Engineer: The target is the putative HNH nuclease YajD from Clostridium perfringens: MIYTICGKCGDKIKVGTKCERCTKEAYRQYKHYRKDKREQQFYANNQWKTLSEIIKRRYLGMCLNCWDKGIIEMCTTTHHIIELKEDWNRRLDKDNLIPLCTRCHQKIHNEYKNNKAIEQARLRDILKKYKETYKL
The starting antibody Fv is: VH: EVQLQQSGAELVKPGASVKLSCTASGFTLTDSAFHWVKQRPEQGLEWIGRIISEDGNTRYDPKFQGKATITADTSSNSAYLQVSSLTSEDTAVYYCARIERRTLAFLYWGQGTSVTVSS VL: DIQMTQTTSSLSASLGDRVTISCRASQDIYKILNWYQQKPDGTVKLLIYYASRLSSGVPSRFSGSGSGTDYSLTISNLEQEDVATYFCQQALTYRRTFGGGTKLEIK

Here is the predicted structure of the unmutated complex.
Amino acid sequence: MIYTICGKCGDKIKVGTKCERCTKEAYRQYKHYRKDKREQQFYANNQWKTLSEIIKRRYLGMCLNCWDKGIIEMCTTTHHIIELKEDWNRRLDKDNLIPLCTRCHQKIHNEYKNNKAIEQARLRDILKKYKETYKL
Amino acid sequence: EVQLQQSGAELVKPGASVKLSCTASGFTLTDSAFHWVKQRPEQGLEWIGRIISEDGNTRYDPKFQGKATITADTSSNSAYLQVSSLTSEDTAVYYCARIERRTLAFLYWGQGTSVTVSS
Amino acid sequence: DIQMTQTTSSLSASLGDRVTISCRASQDIYKILNWYQQKPDGTVKLLIYYASRLSSGVPSRFSGSGSGTDYSLTISNLEQEDVATYFCQQALTYRRTFGGGTKLEIK
């Protein structure tokens, strides 16, 4: 049995075989790349851009996180409450979309790092309260 | 039980500056805004701007950009309005106001502070 | 910016009357309109928010209506304490704008 070293990772492998570690790593990287690609294509798509503008206009161009505090700020983005990587099937669900200003969007992304489920519930409650207040 | 108490009347000379204060009591929301509103004698109300106490974020009507400066002190639950380069056009009553959440309406008003600019 | 117009600057009425104060916006404000009362001593009070919703503690003889660009405040059964200047305000944009005010007097 003759051995060599993998030219990429340095593991001892049998001559004529593929490095098992590098094959697993390449497959893992390929899967990650495909998810990122799908997400990039979604945000570039005219269907999303049209829906995002519809959502912003539905809420009068307001940041709804600011609205909840009695503060008027214009929104700059439409945020997915359940993220694309969490549930792709909700990417076009209007009840999963909330308009935010840049400041609130950054704060909410930071809150997602440690308190995602709580923050997602809070954002859904804001949508519910807005619809109740303006009879949507 | 929410109250907004404003500082007393000011008599000031043209070209000077004045700093007015507004202190809230019975109010627990730290990220809500203080608003300032101007009313010239025998005239209507004009929105000057607002500050979000928590982070100091401000918005001004363009008319007051560079003329008015709004600051806040969260430890005392207070906001301040500084008006610079005073002229007779700055003679007015200045109100502070705050909103109840989700109404976008000024539910709470201070008593107003009279500023008189005289030469 | 959004201009708010109260074409009637002064109004005189009798006790017990019904009075209507008009307010027009330069564009649709989607009922995001407030009414304030300013007493002669300078005290300011919220009456109505979201065009028609009565603020807490405000007498039911005050009512608001309207949509789009045209709004009104109605005071029924006018009382002496209603002597004041009434202002509308749009709150659609962060630059809050007020109407010029309507001064109400009892004759």
């Amino acid at each position: 049995m003759i051995y060599t070293i993998c030219g990429k990772c340095g593991d001892k492998i049998k001559v004529g075989t593929k490095c098992e570690r590098c094959t697993k790593e390449a497959y893992r990287q390929y899967k990650h790349y495909r998810k990122d690609k799908r997400e990039q294509q979604f945000y570039a798509n005219n269907q999303w851009k049209t829906l995002s503008e519809i959502i912003k206009r539905r809420y009068l161009g307001m940041c709804l996180n600011c609205w909840d505090k009695g503060i008027i700020e214009m929104c700059t983005t439409t945020h997915h409450i359940i993220e694309l990587k969490e549930d792709w099937n909700r990417r076009l669900d209007k009840d999963n979309l909330i308009p935010l200003c840049t400041r609130c969007h950054q704060k909410i992304h930071n809150e997602y790092k440690n308190n995602k489920a709580i923050e997602q519930a809070r954002l859904r409650d804001i949508l519910k309260k807005y619809k109740e207040t303006y009879k949507l | 039980e929410v109250q907004l108490q404003q500082s007393g009347a000011e008599l000031v000379k043209p070209g000077a500056s004045v700093k007015l204060s507004c202190t809230a009591s019975g109010f627990t929301l730290t990220d809500s805004a203080f608003h300032w509103v101007k009313q010239r004698p025998e005239q209507g109300l004009e929105w000057i701007g607002r500050i979000i106490s928590e982070d100091g974020n401000t918005r001004y009507d363009p008319k007051f950009q560079g003329k008015a400066t709004i600051t806040a002190d969260t430890s005392s639950n207070s906001a301040y309005l500084q008006v610079s380069s005073l002229t007779s056009e700055d003679t007015a009553v200045y109100y502070c106001a705050r909103i109840e959440r989700r109404t976008l309406a000024f539910l709470y008003w201070g008593q107003g502070t009279s500023v008189t600019v005289s030469s | 910016d959004i201009q708010m117009t109260q074409t009637t600057s002064s109004l005189s009425a009798s006790l017990g009357d019904r009075v209507t104060i008009s307010c027009r916006a330069s564009q649709d404000i989607y009922k995001i309109l407030n009414w304030y009362q300013q007493k002669p001593d300078g005290t300011v009070k919220l009456l109505i928010y979201y065009a028609s919703r009565l603020s807490s503690g405000v007498p039911s003889r005050f009512s608001g209506s309207g949509s789009g660009t045209d709004y009104s405040l109605t005071i029924s059964n006018l009382e002496q304490e209603d002597v004041a200047t009434y202002f509308c305000q749009q709150a659609l944009t962060y630059r809050r704008t007020f109407g010029g005010g309507t001064k109400l007097e009892i004759k």
Where do they meet?

Analyst: The site centres on target residues Trp67 to Glu73, flanked by Leu60 and Met62, Arg103 and Lys107, and Lys129 to Lys135. Numbering is sequential along each chain, and antibody residues are marked VH or VL; all others are the target's. Every structure and binding outcome here is predicted, with no measurements behind it.

Engineer: The first variant changes VH leucine 104 to methionine and VL tyrosine 50 to phenylalanine. The CDR-H3 leucine rests against Met62, Trp67, Gly70 and Ile72, and the CDR-L2 tyrosine against Tyr134. What is your verdict?

Analyst: Unfavourable; predicted binding falls below the starting design, our reference. VL Phe50 keeps Tyr134, but VH Met104 loses Met62 and Gly70. Branched leucine may fill this hydrophobic patch better.

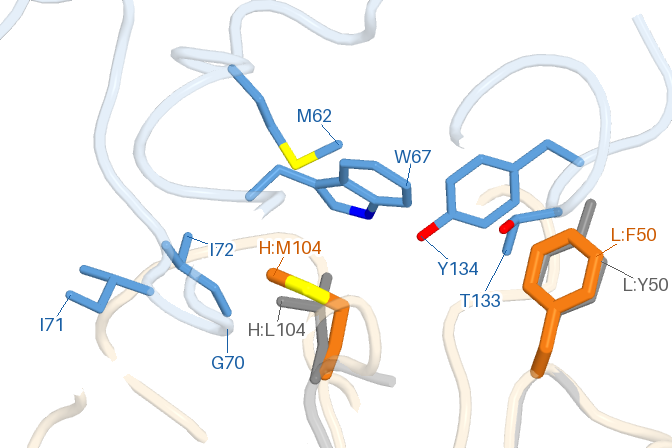
VH leucine 104 to methionine and VL tyrosine 50 to phenylalanine near Trp67, Ile72 and Tyr134, with old side chains gray, new ones orange and target residues blue. The close-ups each come from a single predicted structure, whose polar contacts are dashed; the text follows the consensus of the predictions, so the two can differ.

Engineer: Take VH leucine 104 to isoleucine with VH arginine 102 to asparagine. The arginine contacts Trp67 and forms salt bridges with Asp68 and Asp125, beside positive Lys129. Does this reduce binding?

Analyst: Yes, the prediction is that it does. VH Asn102 hydrogen-bonds to Asp68 without those bridges, and VH Ile104 loses Met62. Neither reaches Trp67, which may be the cost.

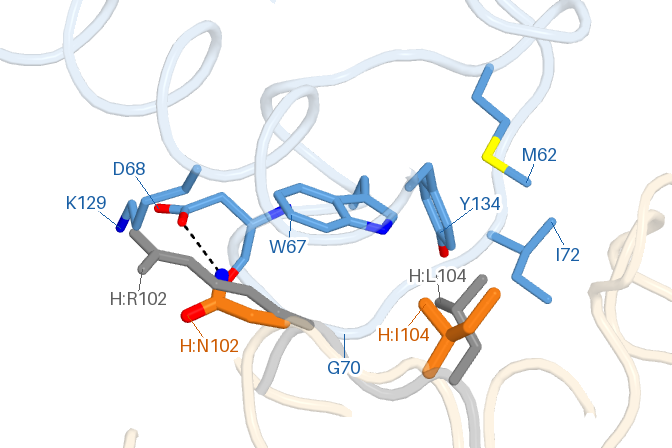
VH arginine 102 to asparagine and leucine 104 to isoleucine near Trp67, Asp68 and Ile72.

Engineer: Now VH arginine 102 to glutamine, with VH asparagine 57 to tyrosine in CDR-H2, where the asparagine touches Arg103. Weaker or stronger partner?

Analyst: Stronger, by prediction, so this becomes the reference. VH Gln102 keeps Trp67 and hydrogen-bonds to Asp68's side chain and backbone, while VH Tyr57 lies against Arg103. Less repulsion from Lys129 and a broader face for Arg103 may outweigh the lost salt bridges, including VH Arg101's to Asp68.

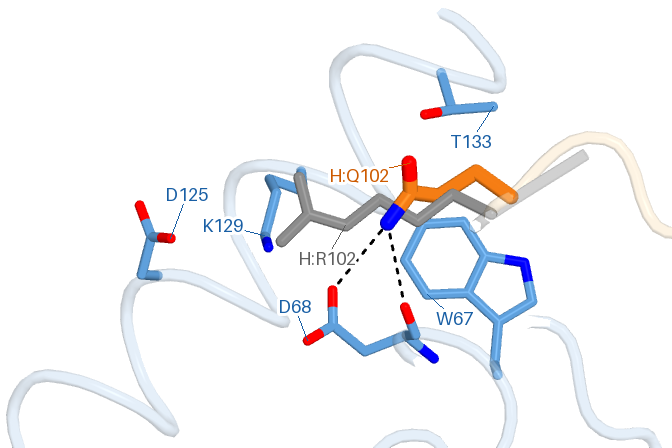
VH arginine 102 to glutamine near Trp67, Asp68 and Lys129.

Engineer: Next come VH isoleucine 52 to leucine and VL isoleucine 32 to phenylalanine. The former touches Ile71; the latter, in CDR-L1, now only grazes Leu60 and Met62. Is the target held more firmly?

Analyst: Yes, more firmly in the model, and both substitutions carry forward. VL Phe32 spans Leu60, Met62 and Tyr134, plausibly filling a hydrophobic gap. VH Leu52 adds Lys69 to its contacts, and VH Tyr57 gains a hydrogen bond to Glu73.

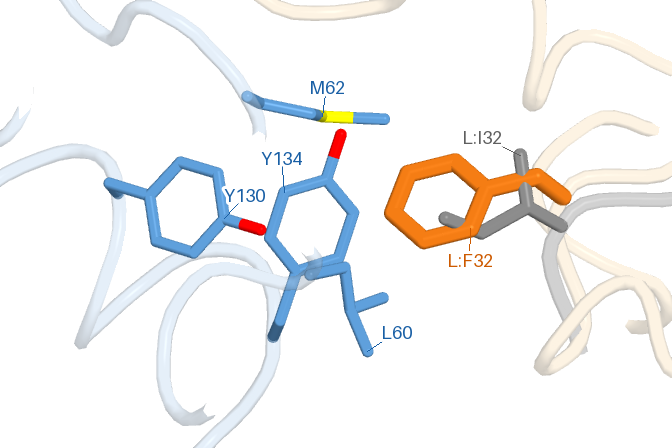
VL isoleucine 32 to phenylalanine among Leu60, Met62 and Tyr134.

Engineer: VH Ser32 skims Lys69, and VL Tyr30 leans on Leu60. Do VH serine 32 to glutamate and VL tyrosine 30 to isoleucine give a stronger partner?

Analyst: No, a weaker one is predicted. VH Glu32 forms no salt bridge with Lys69, and VL Ile30 hardly reaches Leu60. Packing is probably lost without compensation.

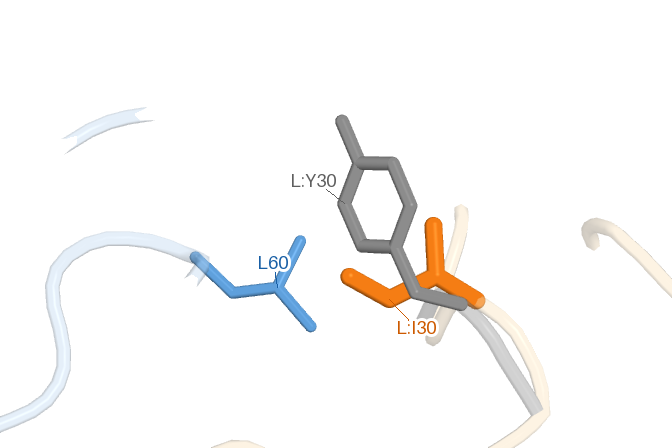
VL tyrosine 30 to isoleucine beside Leu60.

Engineer: In CDR-L3, VL Leu92 brushes Leu60, Met62 and Ile72, and VL Thr93 brushes Ile72. How would VL leucine 92 to tyrosine with threonine 93 to leucine fare?

Analyst: Likely on par with the reference, which stays. VL Tyr92 contacts Leu60 and hydrogen-bonds to its backbone, and VL Leu93 reaches Met74. The contacts leave the lack of gain unexplained.

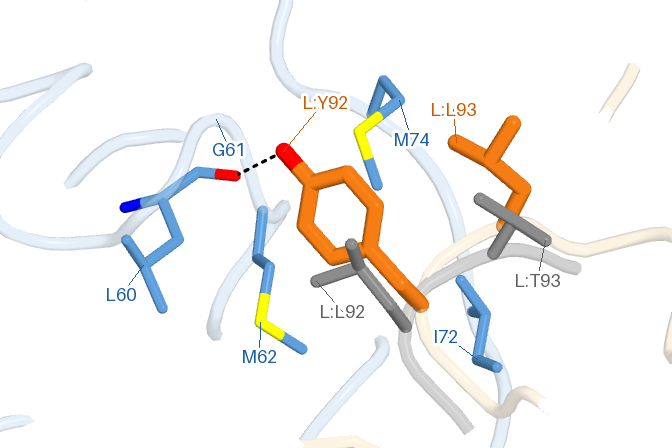
VL leucine 92 to tyrosine and threonine 93 to leucine near Leu60, Ile72 and Met74.

Engineer: What is the verdict on VH leucine 104 to asparagine with VL arginine 53 to valine? The leucine sits on Trp67, Gly70 and Ile72; the CDR-L2 arginine hydrogen-bonds to Thr133's backbone.

Analyst: Unfavourable; computed binding goes down. VH Asn104 retains only Trp67, VL Val53 has no lasting contact, and VH Gln102 loses its hold on Trp67 and Asp68. An amide probably suits this greasy patch poorly, and valine's side chain cannot hydrogen-bond.

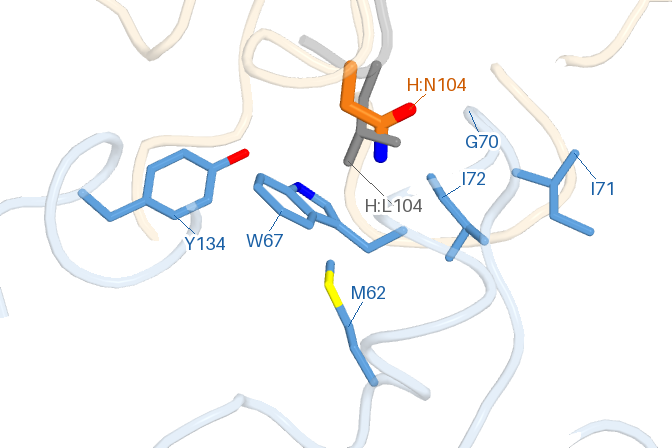
VH leucine 104 to asparagine near Trp67, Gly70 and Ile72.

Engineer: VH Tyr57 touches Ile71, Glu73 and Arg103, while VL Phe32 covers Leu60, Met62 and Tyr134. Do VH tyrosine 57 to arginine and VL phenylalanine 32 to tyrosine reduce binding?

Analyst: Yes, predicted binding drops sharply. VL Tyr32 keeps its packing and adds a hydrogen bond to Tyr130. VH Arg57, however, puts positive charge beside Arg103, and VH Asp55 loses its bridge to Lys107. Repulsion is the likelier culprit, though neither substitution appears alone.

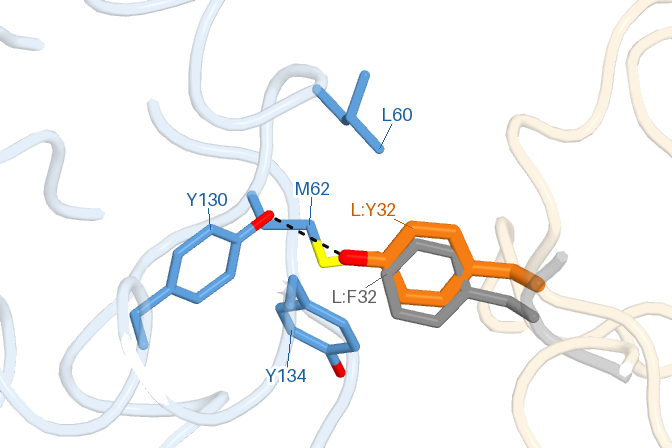
VL phenylalanine 32 to tyrosine among Leu60, Met62, Tyr130 and Tyr134.

Engineer: Consider VH tyrosine 57 to leucine with VH arginine 59 to tyrosine. Both original residues engage Glu73, by hydrogen bond and salt bridge respectively. Weaker or stronger?

Analyst: Far weaker, it appears. The prediction finds no reliable binding arrangement, so new contacts cannot be read. Removing two partners of Glu73 together may be responsible.

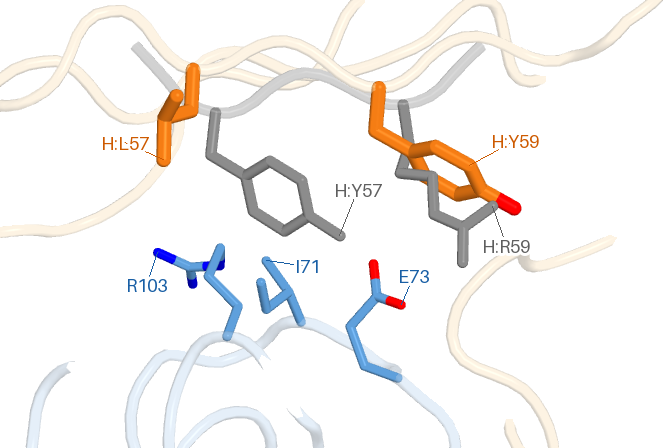
VH tyrosine 57 to leucine and arginine 59 to tyrosine, overlaid on the reference pose near Ile71, Glu73 and Arg103.

Engineer: VL Tyr50 meets Tyr134, and VL Arg53 bonds to Thr133's backbone. Do VL tyrosine 50 to leucine and arginine 53 to lysine hold the target more firmly?

Analyst: No, less firmly, as modelled. Both contacts survive, so they do not explain the decline. The flat ring and guanidinium group may simply fit better.

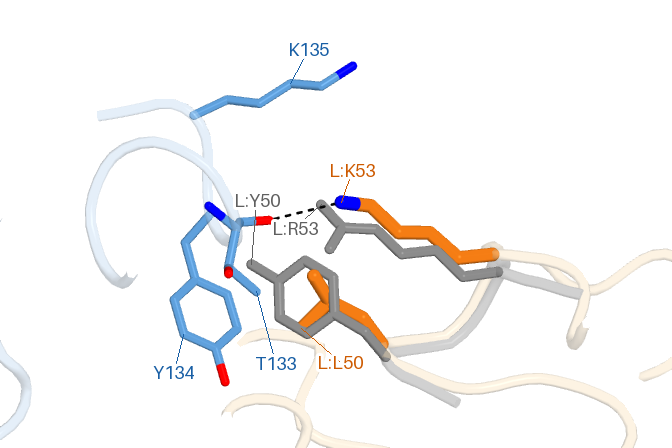
VL tyrosine 50 to leucine and arginine 53 to lysine near Thr133, Tyr134 and Lys135.

Engineer: What about VL tyrosine 50 to serine with VL leucine 92 to threonine? These replace the ring on Tyr134 and the light touch on Leu60, Met62 and Ile72. A stronger partner?

Analyst: No, it is expected to be weaker. VL Ser50 scarcely meets Tyr134, VL Thr92 only grazes Ile72 and Met74, and VL Tyr94 loses Ile72. The smaller, polar side chains probably bury too little surface.

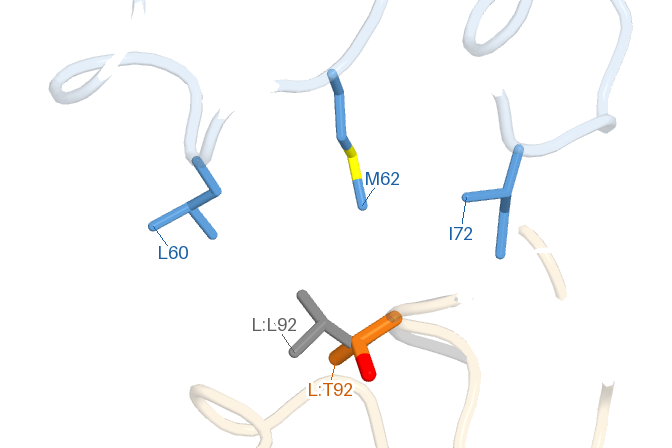
VL leucine 92 to threonine near Leu60, Met62 and Ile72.

Engineer: In CDR-H2, VH Asp55 forms salt bridges with Arg103 and Lys107. How would VH aspartate 55 to asparagine fare, alongside VL phenylalanine 32 to leucine at the Leu60, Met62 and Tyr134 patch?

Analyst: Likely worse than the reference. VH Asn55 makes no stable contact, and VL Leu32 loses Met62. Asparagine keeps roughly aspartate's shape, suggesting that charge matters there, but the smaller VL side chain could also contribute.

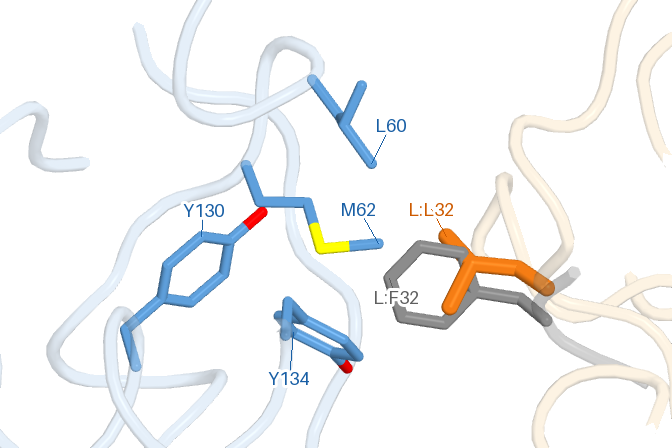
VL phenylalanine 32 to leucine near Leu60, Met62 and Tyr134.

Engineer: Your verdict on VL arginine 53 to tyrosine and VL arginine 96 to tyrosine? The first arginine bonds to Thr133's backbone; the second, in CDR-L3, lies against Ile72.

Analyst: Unfavourable; predicted binding decreases. VL Tyr96 keeps Ile72, while VL Tyr53 trades the hydrogen bond for packing against Lys135, perhaps a poor exchange.

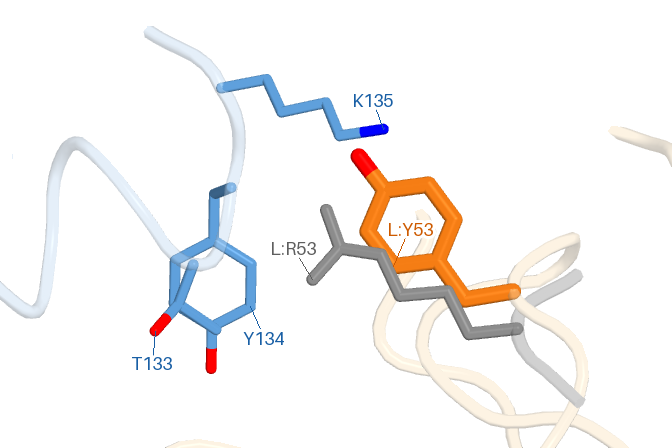
VL arginine 53 to tyrosine near Thr133 and Lys135.

Engineer: VH Ala33, in CDR-H1, just brushes Lys69 and Ile71. Does VH alanine 33 to isoleucine reduce binding when joined by VH aspartate 55 to tyrosine, at the bridges to Arg103 and Lys107?

Analyst: Yes, by a large predicted margin. VH Tyr55 loses both bridges and only skims Lys107. VH Ile33 reaches Ile71, but VH Arg50 loses that contact, and VH Leu52 and VH Glu54 lose Lys69. Crowding may compound the missing charge.

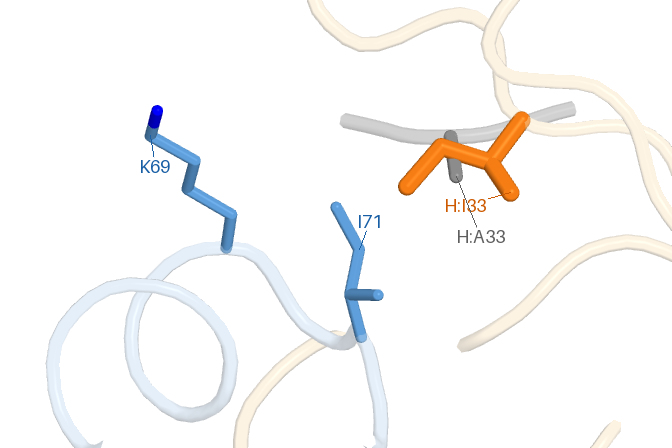
VH alanine 33 to isoleucine beside Lys69 and Ile71.

Engineer: Now VH alanine 33 to glycine, with VH isoleucine 99 to threonine in CDR-H3, where the isoleucine rests on Gly70. Weaker or stronger?

Analyst: Stronger, the prediction suggests, making this the new reference. VH Thr99 still packs against Gly70 and now hydrogen-bonds to its backbone, while VH Gln102 gains a backbone-to-backbone bond with Asp68. Threonine's hydroxyl plausibly suits the exposed glycine backbone. VH Gly33 makes no persistent contact but may leave useful room.

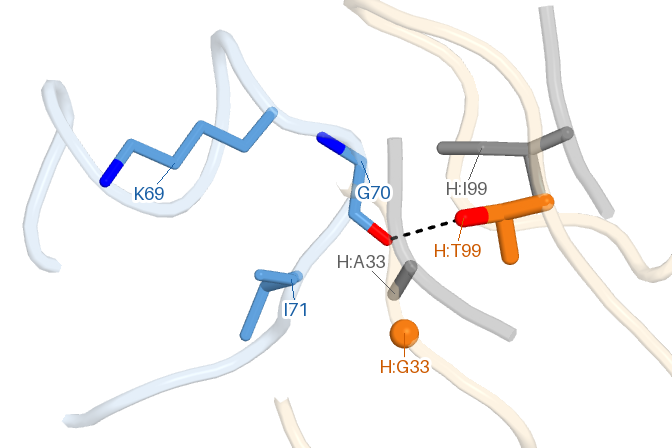
VH isoleucine 99 to threonine and alanine 33 to glycine near Lys69, Gly70 and Ile71.

Engineer: VH Arg50 bonds to Ile72's backbone and pairs with Glu73; VL Tyr94 touches Ile72. Do VH arginine 50 to tyrosine and VL tyrosine 94 to phenylalanine give a firmer hold?

Analyst: No, about as firm by prediction, so the reference stands. VH Tyr50 contacts Ile71 and hydrogen-bonds to Glu73, and VL Phe94 keeps Ile72. VL Arg96 replaces VH Thr99 in bonding to Gly70's backbone. These exchanges may cancel out.

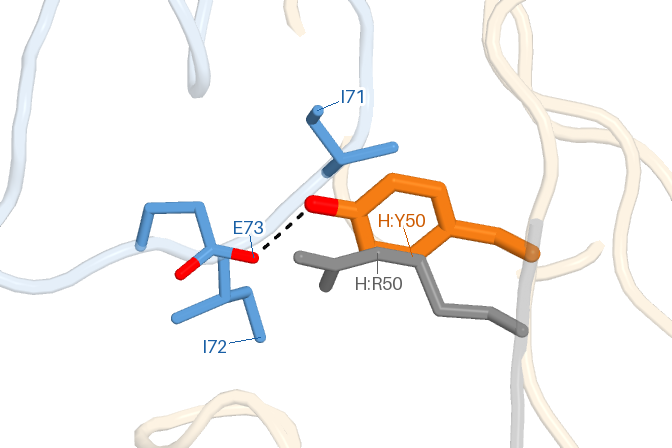
VH arginine 50 to tyrosine near Ile71, Ile72 and Glu73.

Engineer: Which design is best overall?

Analyst: The one carrying VH Gly33, Leu52, Tyr57, Thr99 and Gln102, plus VL Phe32. It is predicted to bind far better than the start, with a confidently modelled interface: VH: EVQLQQSGAELVKPGASVKLSCTASGFTLTDSGFHWVKQRPEQGLEWIGRILSEDGYTRYDPKFQGKATITADTSSNSAYLQVSSLTSEDTAVYYCARTERQTLAFLYWGQGTSVTVSS VL: DIQMTQTTSSLSASLGDRVTISCRASQDIYKFLNWYQQKPDGTVKLLIYYASRLSSGVPSRFSGSGSGTDYSLTISNLEQEDVATYFCQQALTYRRTFGGGTKLEIK

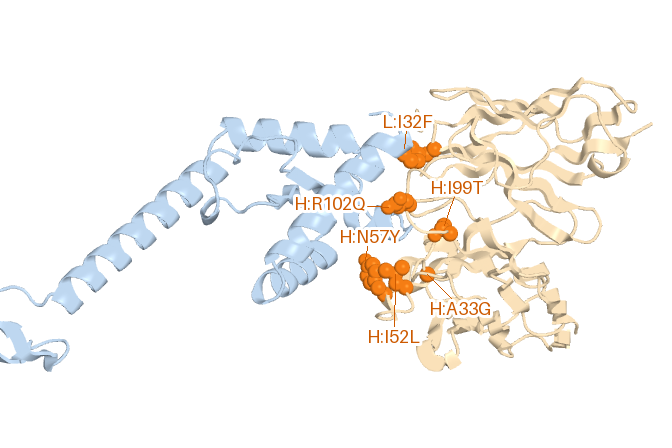
The final complex, with the target pale blue, the antibody pale orange and side chains differing from the start as orange spheres.

Engineer: What does this target want from a binder?

Analyst: Substitutions come in pairs, so individual preferences are inferences. The predictions favour leucine at VH 104 against Met62, Trp67, Gly70 and Ile72, and aromatic cover for Leu60 and Tyr134 from VL Tyr30, Phe32 and Tyr50. They favour neutral hydrogen-bonding groups nearby, with VH Thr99 at Gly70 and VH Gln102 at Asp68, plus a small VH 33 and leucine at VH 52 beside Ile71.

Around that core, they favour VH Asp55 facing Arg103 and Lys107, VH Tyr57 against Arg103, VH Arg59 paired with Glu73, and VL Arg53 reaching Thr133's backbone. VH 50 and VL 92 to 94 seem to tolerate some change. The predictions argue against positive charge beside Arg103, neutralising VH 55, stripping Glu73 of partners, and small or polar replacements on the hydrophobic patches.